User: The target is PTS fructose transporter subunit IIB from Bacillota.

Target sequence: MAAVNILSVCGSGTVTSSMVAAKLKEKLGERGYSVSTTEARPTEALNLATSGRFDILTHTSPLPDGDYTIPTVNAFACITGMGEDQFFEDVVAALKSVGK

Starting minibinder sequence: SPPYTVFALVDEDGYMFAVVDKNGNVVEWKYGYDGDIVLKIKGVDTKEEALEVVEEYKDEIEELLNR

A model of the two together, with the target as the first chain:
């Protein structure tokens, strides 16, 4: 299994962020990834994204402007149920782009 | 399916709206970041109609939150 570290940026929604994390672990686990997620608020996003600790960033909120040095993927599809298949394909593509 | 769908995310501390196209892309974010209660409000034909729906429901949500 390939270990991956995902920075999950969310606003104030605790249930919403937990749901996205669970879907990531389930769907990426089916593809052979061992997923760790770390939750962050938008104000922390750039600092954590540039820390070197994470492979990709997913978000369910607007992201502050900045130079994100890892791929970012909009995860709102997990909340709405609209476009989830494409979201997970985009996540896999992002992971592959960073060597995973 | 409608070209655009308006969602609201609401909790005790705040709210936000997202306008989502038929493919699931978020084309507009309004008023906040997110919340725990997901409300699918309405499908509409244009982005302009979606923004009108946002403004209509913003007033109702603010009354519910006592703002």
């Amino acid at each position: 299994m390939a270990a991956v570290n995902i920075l999950s940026v969310c606003g104030s929604g605790t249930v919403t962020s937990s749901m996205v994390a669970a879907k990531l672990k389930e769907k990426l686990g089916e593809r052979g990834y061992s997923v760790s997620t770390t939750e962050a608020r938008p104000t922390e996003a750039l600092n954590l994204a540039t820390s070197g600790r994470f492979d990709i960033l997913t978000h369910t909120s607007p992201l502050p402007d900045g130079d994100y040095t890892i791929p970012t993927v909009n995860a709102f599809a997990c909340i709405t149920g609209m476009g989830e298949d494409q979201f997970f394909e985009d996540v896999v593509a992002a992971l592959k782009s960073v060597g995973k | 399916s409608p070209p655009y769908t308006v969602f609201a995310l609401v909790d005790e501390d705040g709210y936000m709206f997202a306008v989502v196209d038929k493919n699931g892309n978020v084309v507009e974010w309004k008023y906040g970041y997110d919340g725990d209660i997901v409300l699918k409000i309405k499908g509409v034909d244009t982005k302009e109609e979606a923004l009108e729906v946002v403004e209509e429901y913003k007033d109702e949500i603010e009354e519910l939150l006592n703002r």

Model: Every structure and outcome here is a computational prediction, not a laboratory measurement.

User: What does Asp11Leu do in the binder's first strand?

Model: The modelled interaction gets weaker. Asp11 hydrogen-bonds to the target's Ser12, which a leucine side chain cannot do. Losing that bond is a plausible cause, though the variant cannot be placed reliably on the target, so its contacts are unknown. Asp11 stays.

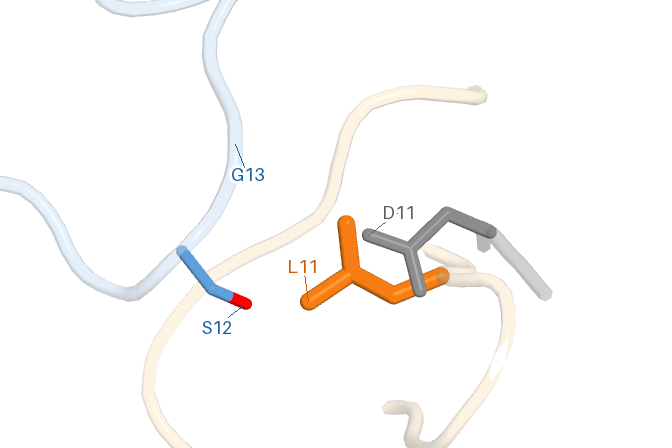
Asp11Leu beside target Ser12 and Gly13, with the old side chain in gray, the new one in orange and target residues in blue. Throughout, dashed lines are the polar contacts of just the one model drawn; the text goes by what most predictions agree on, which may be fewer bonds.

User: What about Asp21Tyr, in the second strand?

Model: This also weakens the modelled interaction. Asp21 only grazes the target's Met82, and the prediction finds no dependable arrangement for the tyrosine variant. So faint a contact does not explain the loss. The starting sequence remains the best design so far.

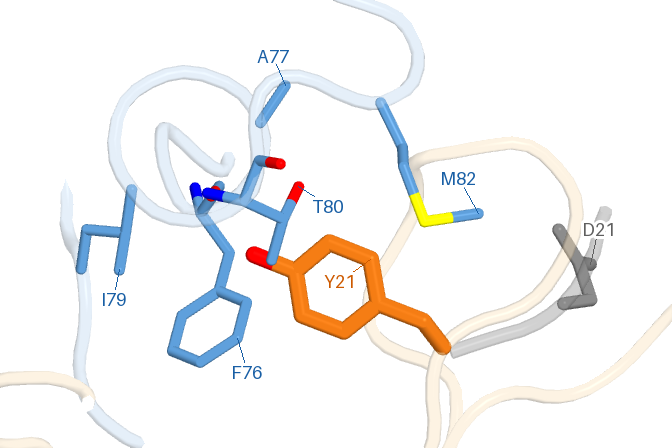
Asp21Tyr, overlaid on the earlier design's pose, with target Phe76, Ala77, Ile79, Thr80 and Met82.

User: And Leu9Val, in the first strand?

Model: The modelled interaction is about the same. Leu9 rests against the target's Phe76 and Ile79, while the shorter valine reaches only Phe76. The binder's Phe7 picks up a contact with Phe76, which may compensate, and its Asp34 rearranges its hydrogen bonds to the target backbone. The mutation is not kept.

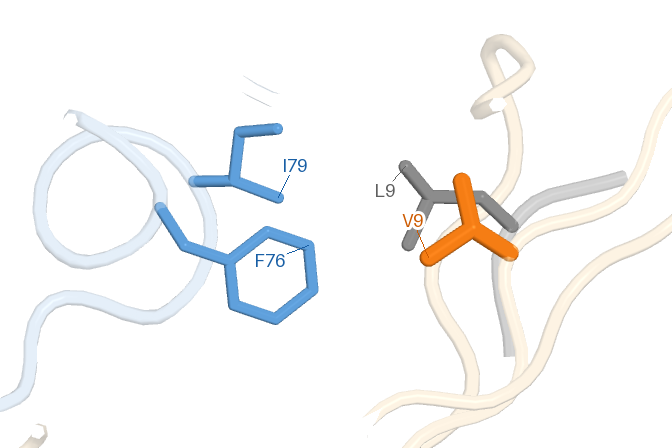
Leu9Val next to target Phe76 and Ile79.

User: How does Phe7Trp fare, on the same strand?

Model: It makes the modelled interaction stronger. Phenylalanine lies against the target's Thr80 and Met82, whereas tryptophan meets Phe76 and Thr80, both helical residues. The broader double ring probably covers this largely nonpolar surface better. This variant becomes the best design so far.

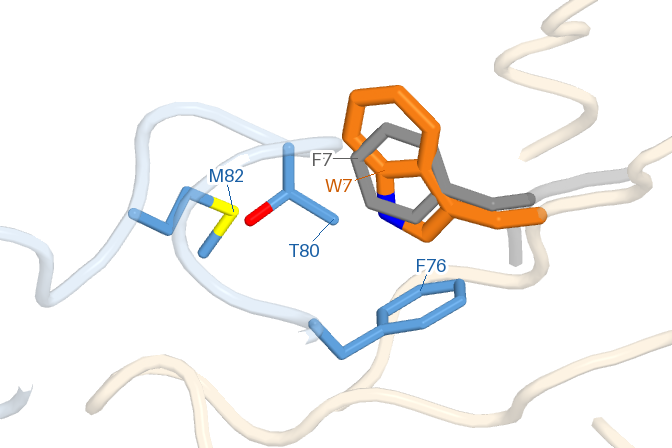
Phe7Trp with target Phe76, Thr80 and Met82.

User: What happens with Asn23Glu, in a binder loop?

Model: There is little change in the modelled interaction. Both side chains merely brush the target's Met82 and Gly83, so the added negative charge seems to have little to act on. Asn23 is retained.

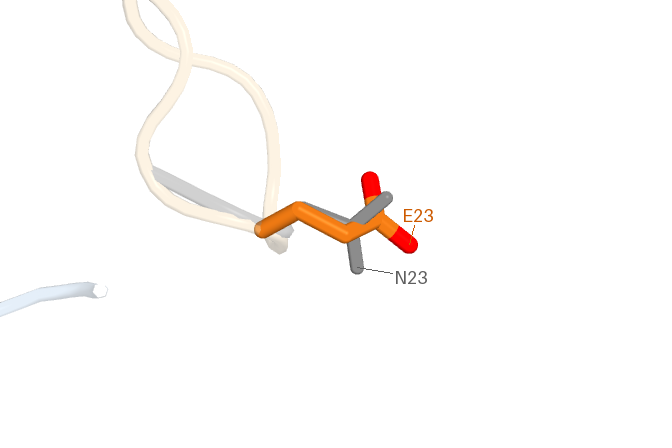
Asn23Glu, with no target residue near enough to be drawn.

User: What does Met16Ile do in the second strand?

Model: The modelled interaction holds roughly steady. Methionine touches the target's Phe76, and isoleucine touches Pro62 instead. Meanwhile, binder Trp7 gains target Met82, and binder Tyr33 loses target Ser61. It looks like an even trade of packing contacts, and the mutation is not carried forward.

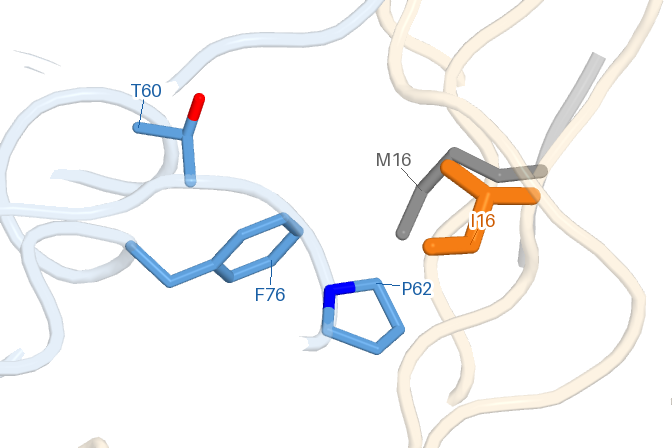
Met16Ile among target Thr60, Pro62 and Phe76.

User: And Trp29His, in the third strand?

Model: It leaves the modelled interaction much as it is. Tryptophan spans the target's Thr60, Ser61, Pro62 and Phe76, while the smaller histidine keeps only Pro62. The hydrogen bonds from binder Asp34 also shift. That so much contact can go suggests that tryptophan's bulk contributes little here. The best design so far is unchanged.

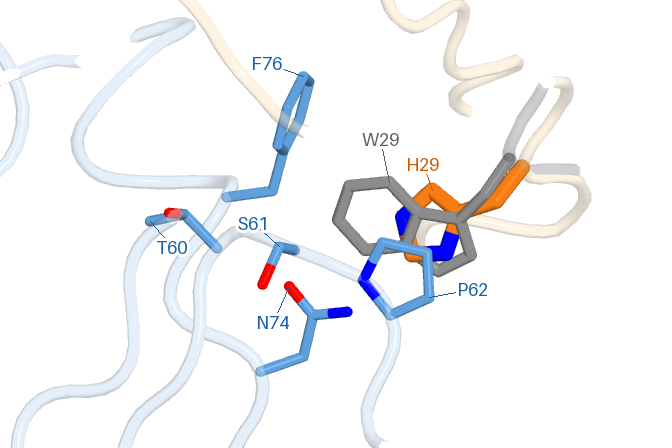
Trp29His with target Thr60, Ser61, Pro62, Asn74 and Phe76.

User: How about Tyr33Arg, in the loop after that strand?

Model: The modelled interaction comes out about level. Tyrosine leans on the target's Gly11, Pro42 and Ser61, whereas arginine just skims Ser12. The contacts do not explain why giving up that packing costs so little. Tyr33 stays.

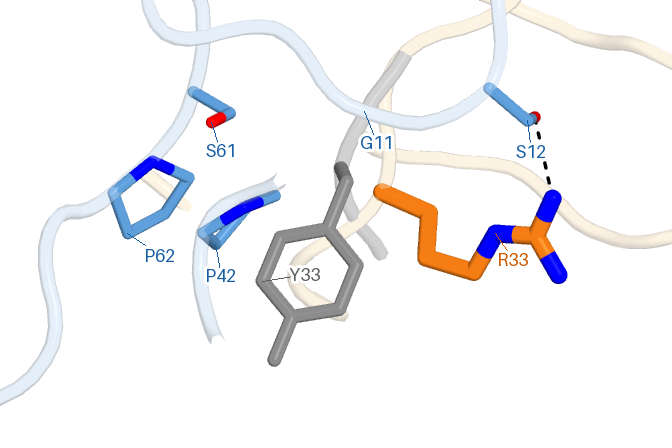
Tyr33Arg near target Gly11, Ser12, Pro42, Ser61 and Pro62.

User: What comes of Met16Tyr?

Model: The modelled interaction gets stronger. Where methionine touches the target's Phe76, tyrosine lies along Ser61 and Pro62 and hydrogen-bonds to the backbone of Thr60. Isoleucine also reaches Pro62 without benefit, so the ring and its hydroxyl are the likely advantage.

Other binder residues adjust too. Asp13 now meets target Ser12, Tyr33 moves from target Gly11 and Ser61 to Pro62 and Leu63, and Asp34 gives up its bond to target Gly11. Tyr16 joins Trp7 in the best design so far.

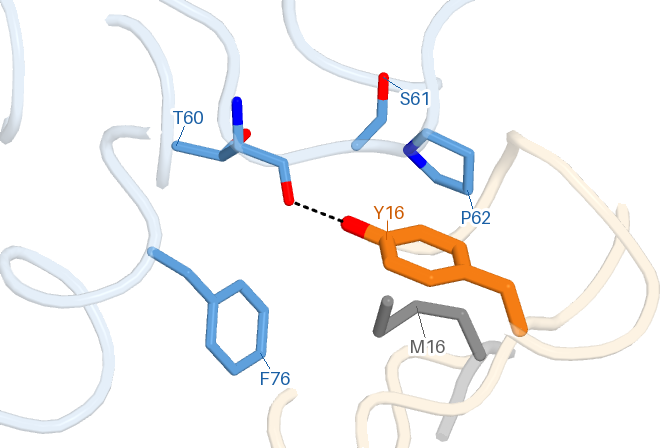
Met16Tyr beside target Thr60, Ser61, Pro62 and Phe76.

User: What does Tyr33Lys do to that design?

Model: It leaves the modelled interaction far weaker. Tyr33 now covers a nonpolar patch formed by the target's Pro42, Pro62, Leu63 and Pro64, and lysine keeps only Pro42 and Pro62. The binder's Asp13, Asp34 and Asp36 each lose a contact with target Ser12 as well.

A flexible, charged chain probably suits this patch poorly. Arginine is tolerated in the Met16 design, so the ring may matter more once Tyr16 is present, but the comparison changes both residue and background. Tyr33 is kept.

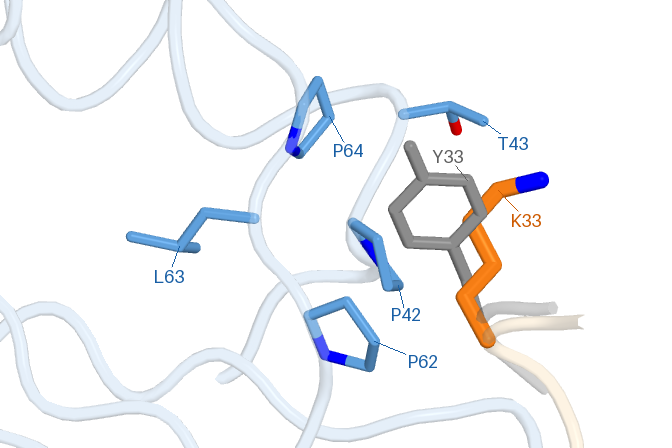
Tyr33Lys with target Pro42, Thr43, Pro62, Leu63 and Pro64.

User: And Trp7Tyr?

Model: The modelled interaction weakens. Tyrosine reaches the same target residues as tryptophan, Phe76 and Thr80, so the partners alone do not account for it. Since phenylalanine also trails tryptophan, a single ring may simply bury less of this surface.

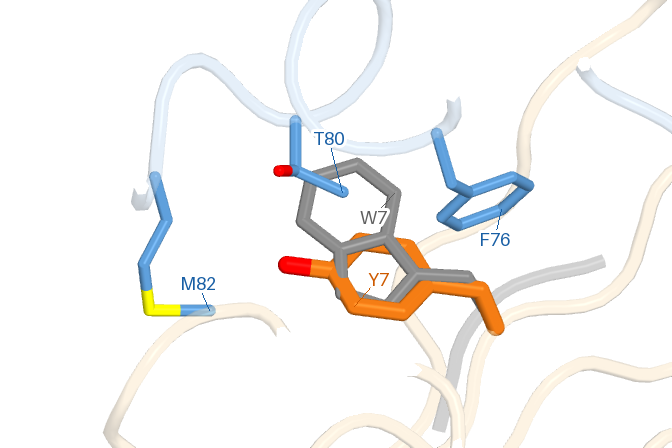
Trp7Tyr alongside target Phe76, Thr80 and Met82.

User: What about Trp7Ser?

Model: With serine, the modelled interaction gets much weaker. The variant has no trustworthy placement on the target, so its contacts cannot be read. A small polar side chain presumably cannot replace tryptophan's cover over target Phe76 and Thr80. Trp7 remains.

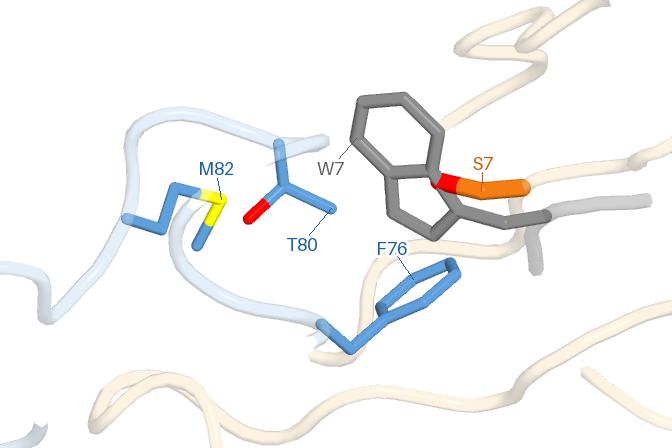
Trp7Ser with target Phe76, Thr80 and Met82.

User: How does Leu9Ile turn out?

Model: The result is a weaker modelled interaction. Both isomers touch the target's Phe76, but hydrogen bonds disappear elsewhere: from binder Asp34 to the backbone of target Ser12, and from binder Asp36 to that of target Thr14 and Val15. Isoleucine's shape may nudge the binder out of position. Branching near the backbone is not a sufficient explanation, since valine shares it and is tolerated in the starting design. Leu9 stays.

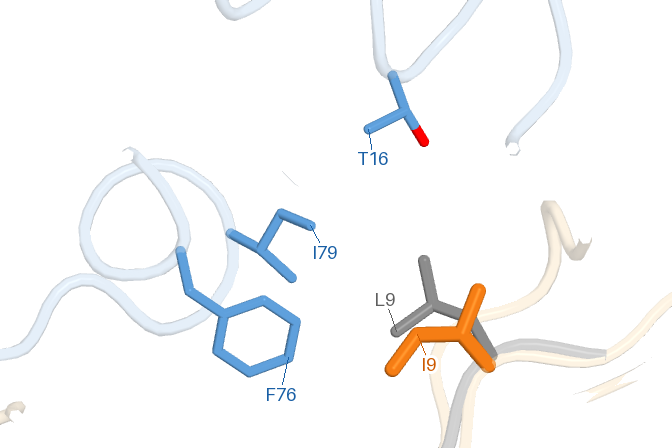
Leu9Ile near target Thr16, Phe76 and Ile79.

User: What is the effect of Trp29Tyr?

Model: The modelled interaction becomes far stronger. Tryptophan sits against the target's Ser61, Pro62 and Phe76. Tyrosine keeps Ser61 and Pro62 and adds hydrogen bonds to Asn74 and the Thr60 backbone. Binder Tyr16 takes up the contact with Phe76, while binder Tyr33 lets go of target Leu63.

The site appears to reward a ring that carries a hydroxyl to these polar partners, making bonds that neither tryptophan nor histidine forms. This variant is now the best design so far.

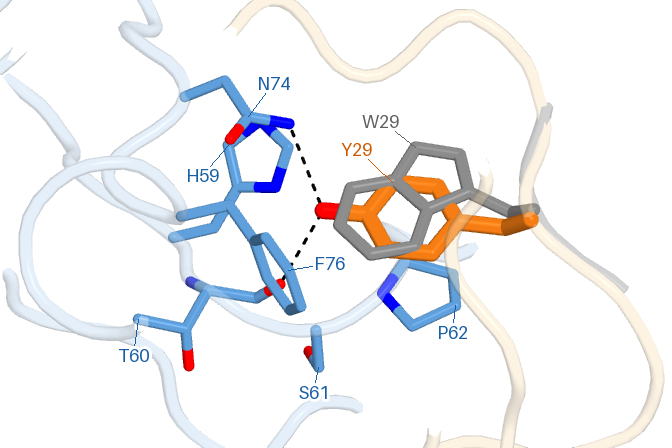
Trp29Tyr among target His59, Thr60, Ser61, Pro62, Asn74 and Phe76.

User: What if Tyr16Met restores the original residue there?

Model: That makes the modelled interaction weaker. Methionine holds on to the target's Phe76 but loses Ser61, Pro62 and the hydrogen bond to Thr60. Binder Asp13 and Tyr33 also part from target Ser12 and Pro64, respectively. Tyr29 apparently does not make Tyr16 redundant, and both are kept.

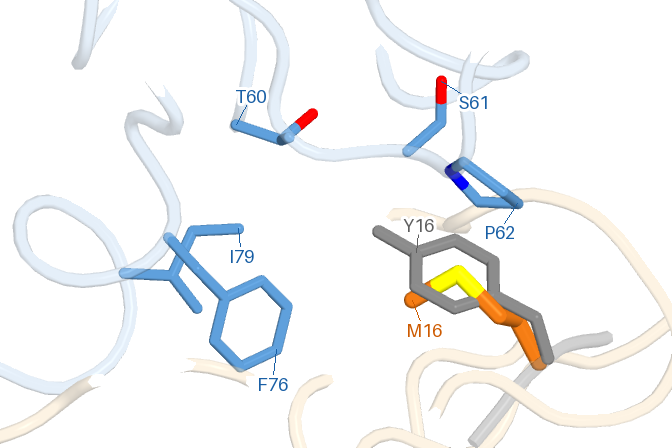
Tyr16Met with target Thr60, Ser61, Pro62, Phe76 and Ile79.

User: And Tyr29Glu?

Model: The modelled interaction weakens sharply. Glutamate touches only the target's Pro62, without tyrosine's contact with Ser61 or its bonds to Thr60 and Asn74. Binder Tyr16 loses its own hold on Thr60 and Ser61, which suggests that the two tyrosines support each other. New bonds from binder Asp34 to target Gly11 and Gly13 do not make up the difference, and Tyr29 stays.

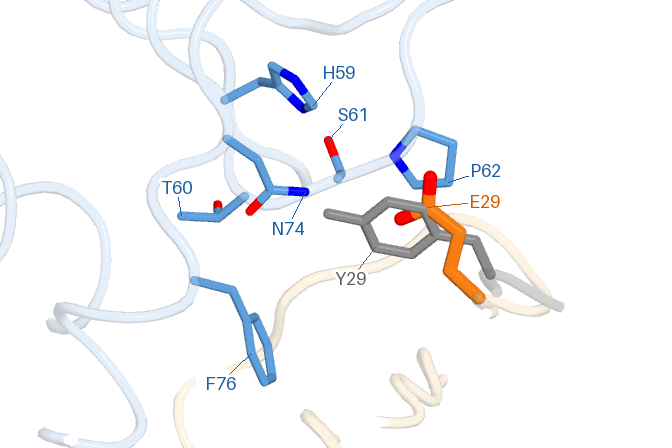
Tyr29Glu beside target His59, Thr60, Ser61, Pro62, Asn74 and Phe76.

User: What does Tyr16Ser do?

Model: It gives a much weaker modelled interaction. Serine makes no lasting contact with the target, giving up the Thr60 bond and the packing against Ser61, Pro62 and Phe76. The binder's Leu9, Asp13 and Tyr33 lose contacts too. A hydroxyl seems of little use without a ring to extend its reach and fill the space. The mutation is dropped.

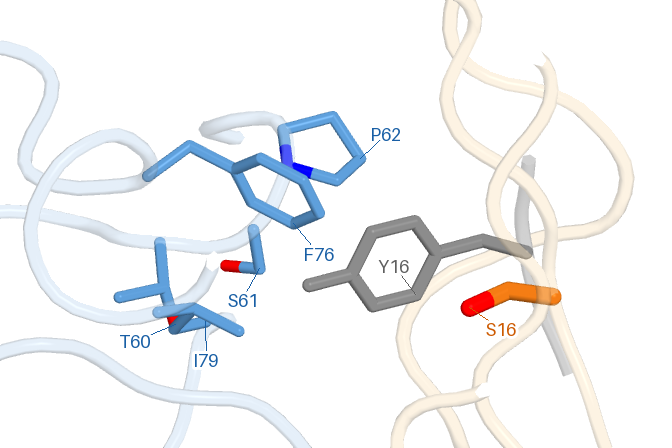
Tyr16Ser near target Thr60, Ser61, Pro62, Phe76 and Ile79.

User: How about Asp21Pro?

Model: The modelled interaction gets weaker. Aspartate's glancing contact with the target's Met82 disappears, which hardly explains the result. Proline can disrupt a strand, but tyrosine also does poorly here, so aspartate may help maintain the binder's local shape. Asp21 is retained.

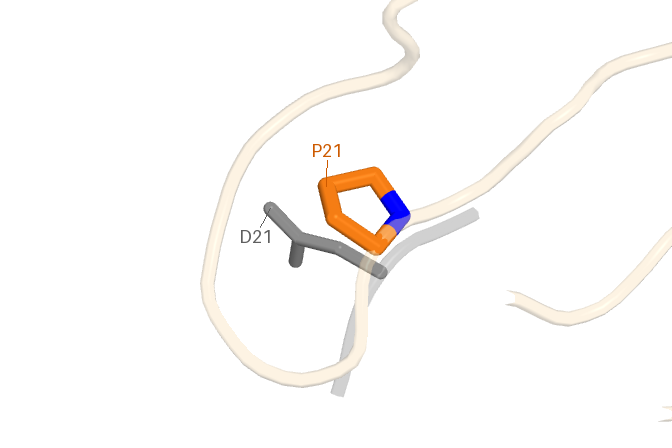
Asp21Pro, with no target residue close enough to appear.

User: Which design is best overall?

Model: It is Phe7Trp+Met16Tyr+Trp29Tyr, with a confidently predicted interface and a modelled interaction far stronger than the starting design's.

Its sequence is: SPPYTVWALVDEDGYYFAVVDKNGNVVEYKYGYDGDIVLKIKGVDTKEEALEVVEEYKDEIEELLNR

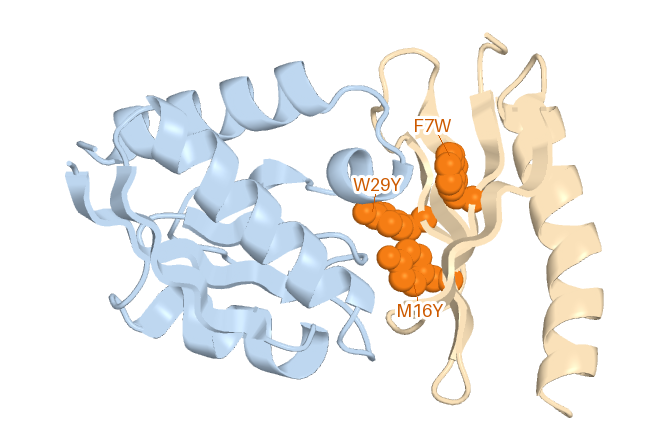
The whole final complex, with the target in pale blue, the binder in pale orange and the side chains that differ from the start as orange spheres.

User: What does this target want from a binder?

Model: The predictions favor broad nonpolar cover over the target's Phe76, Ile79 and Thr80, with tryptophan at binder position 7 and leucine at 9. The binder's Ala18, Val20, Val26 and Val38 add to that cover, though no variant tests them.

Along the target loop from Thr60 to Pro64, they favor tyrosines. Those at binder positions 16 and 29 combine ring packing with hydrogen bonds to the Thr60 backbone, and Tyr29 also bonds to target Asn74. Binder Tyr33 lies over the nearby prolines.

The target stretch from Ser12 to Thr16 is met by hydrogen-bonding aspartates at binder positions 11, 34 and 36, of which only Asp11 is tested directly.

The predictions argue against smaller side chains at binder positions 7 and 16, isoleucine at 9, leucine at 11, glutamate at 29, lysine at 33, and tyrosine or proline at 21. Size helps only where it fits: tryptophan outperforms tyrosine on the helical patch, while tyrosine does far better at position 29, where hydrogen-bond partners are within reach.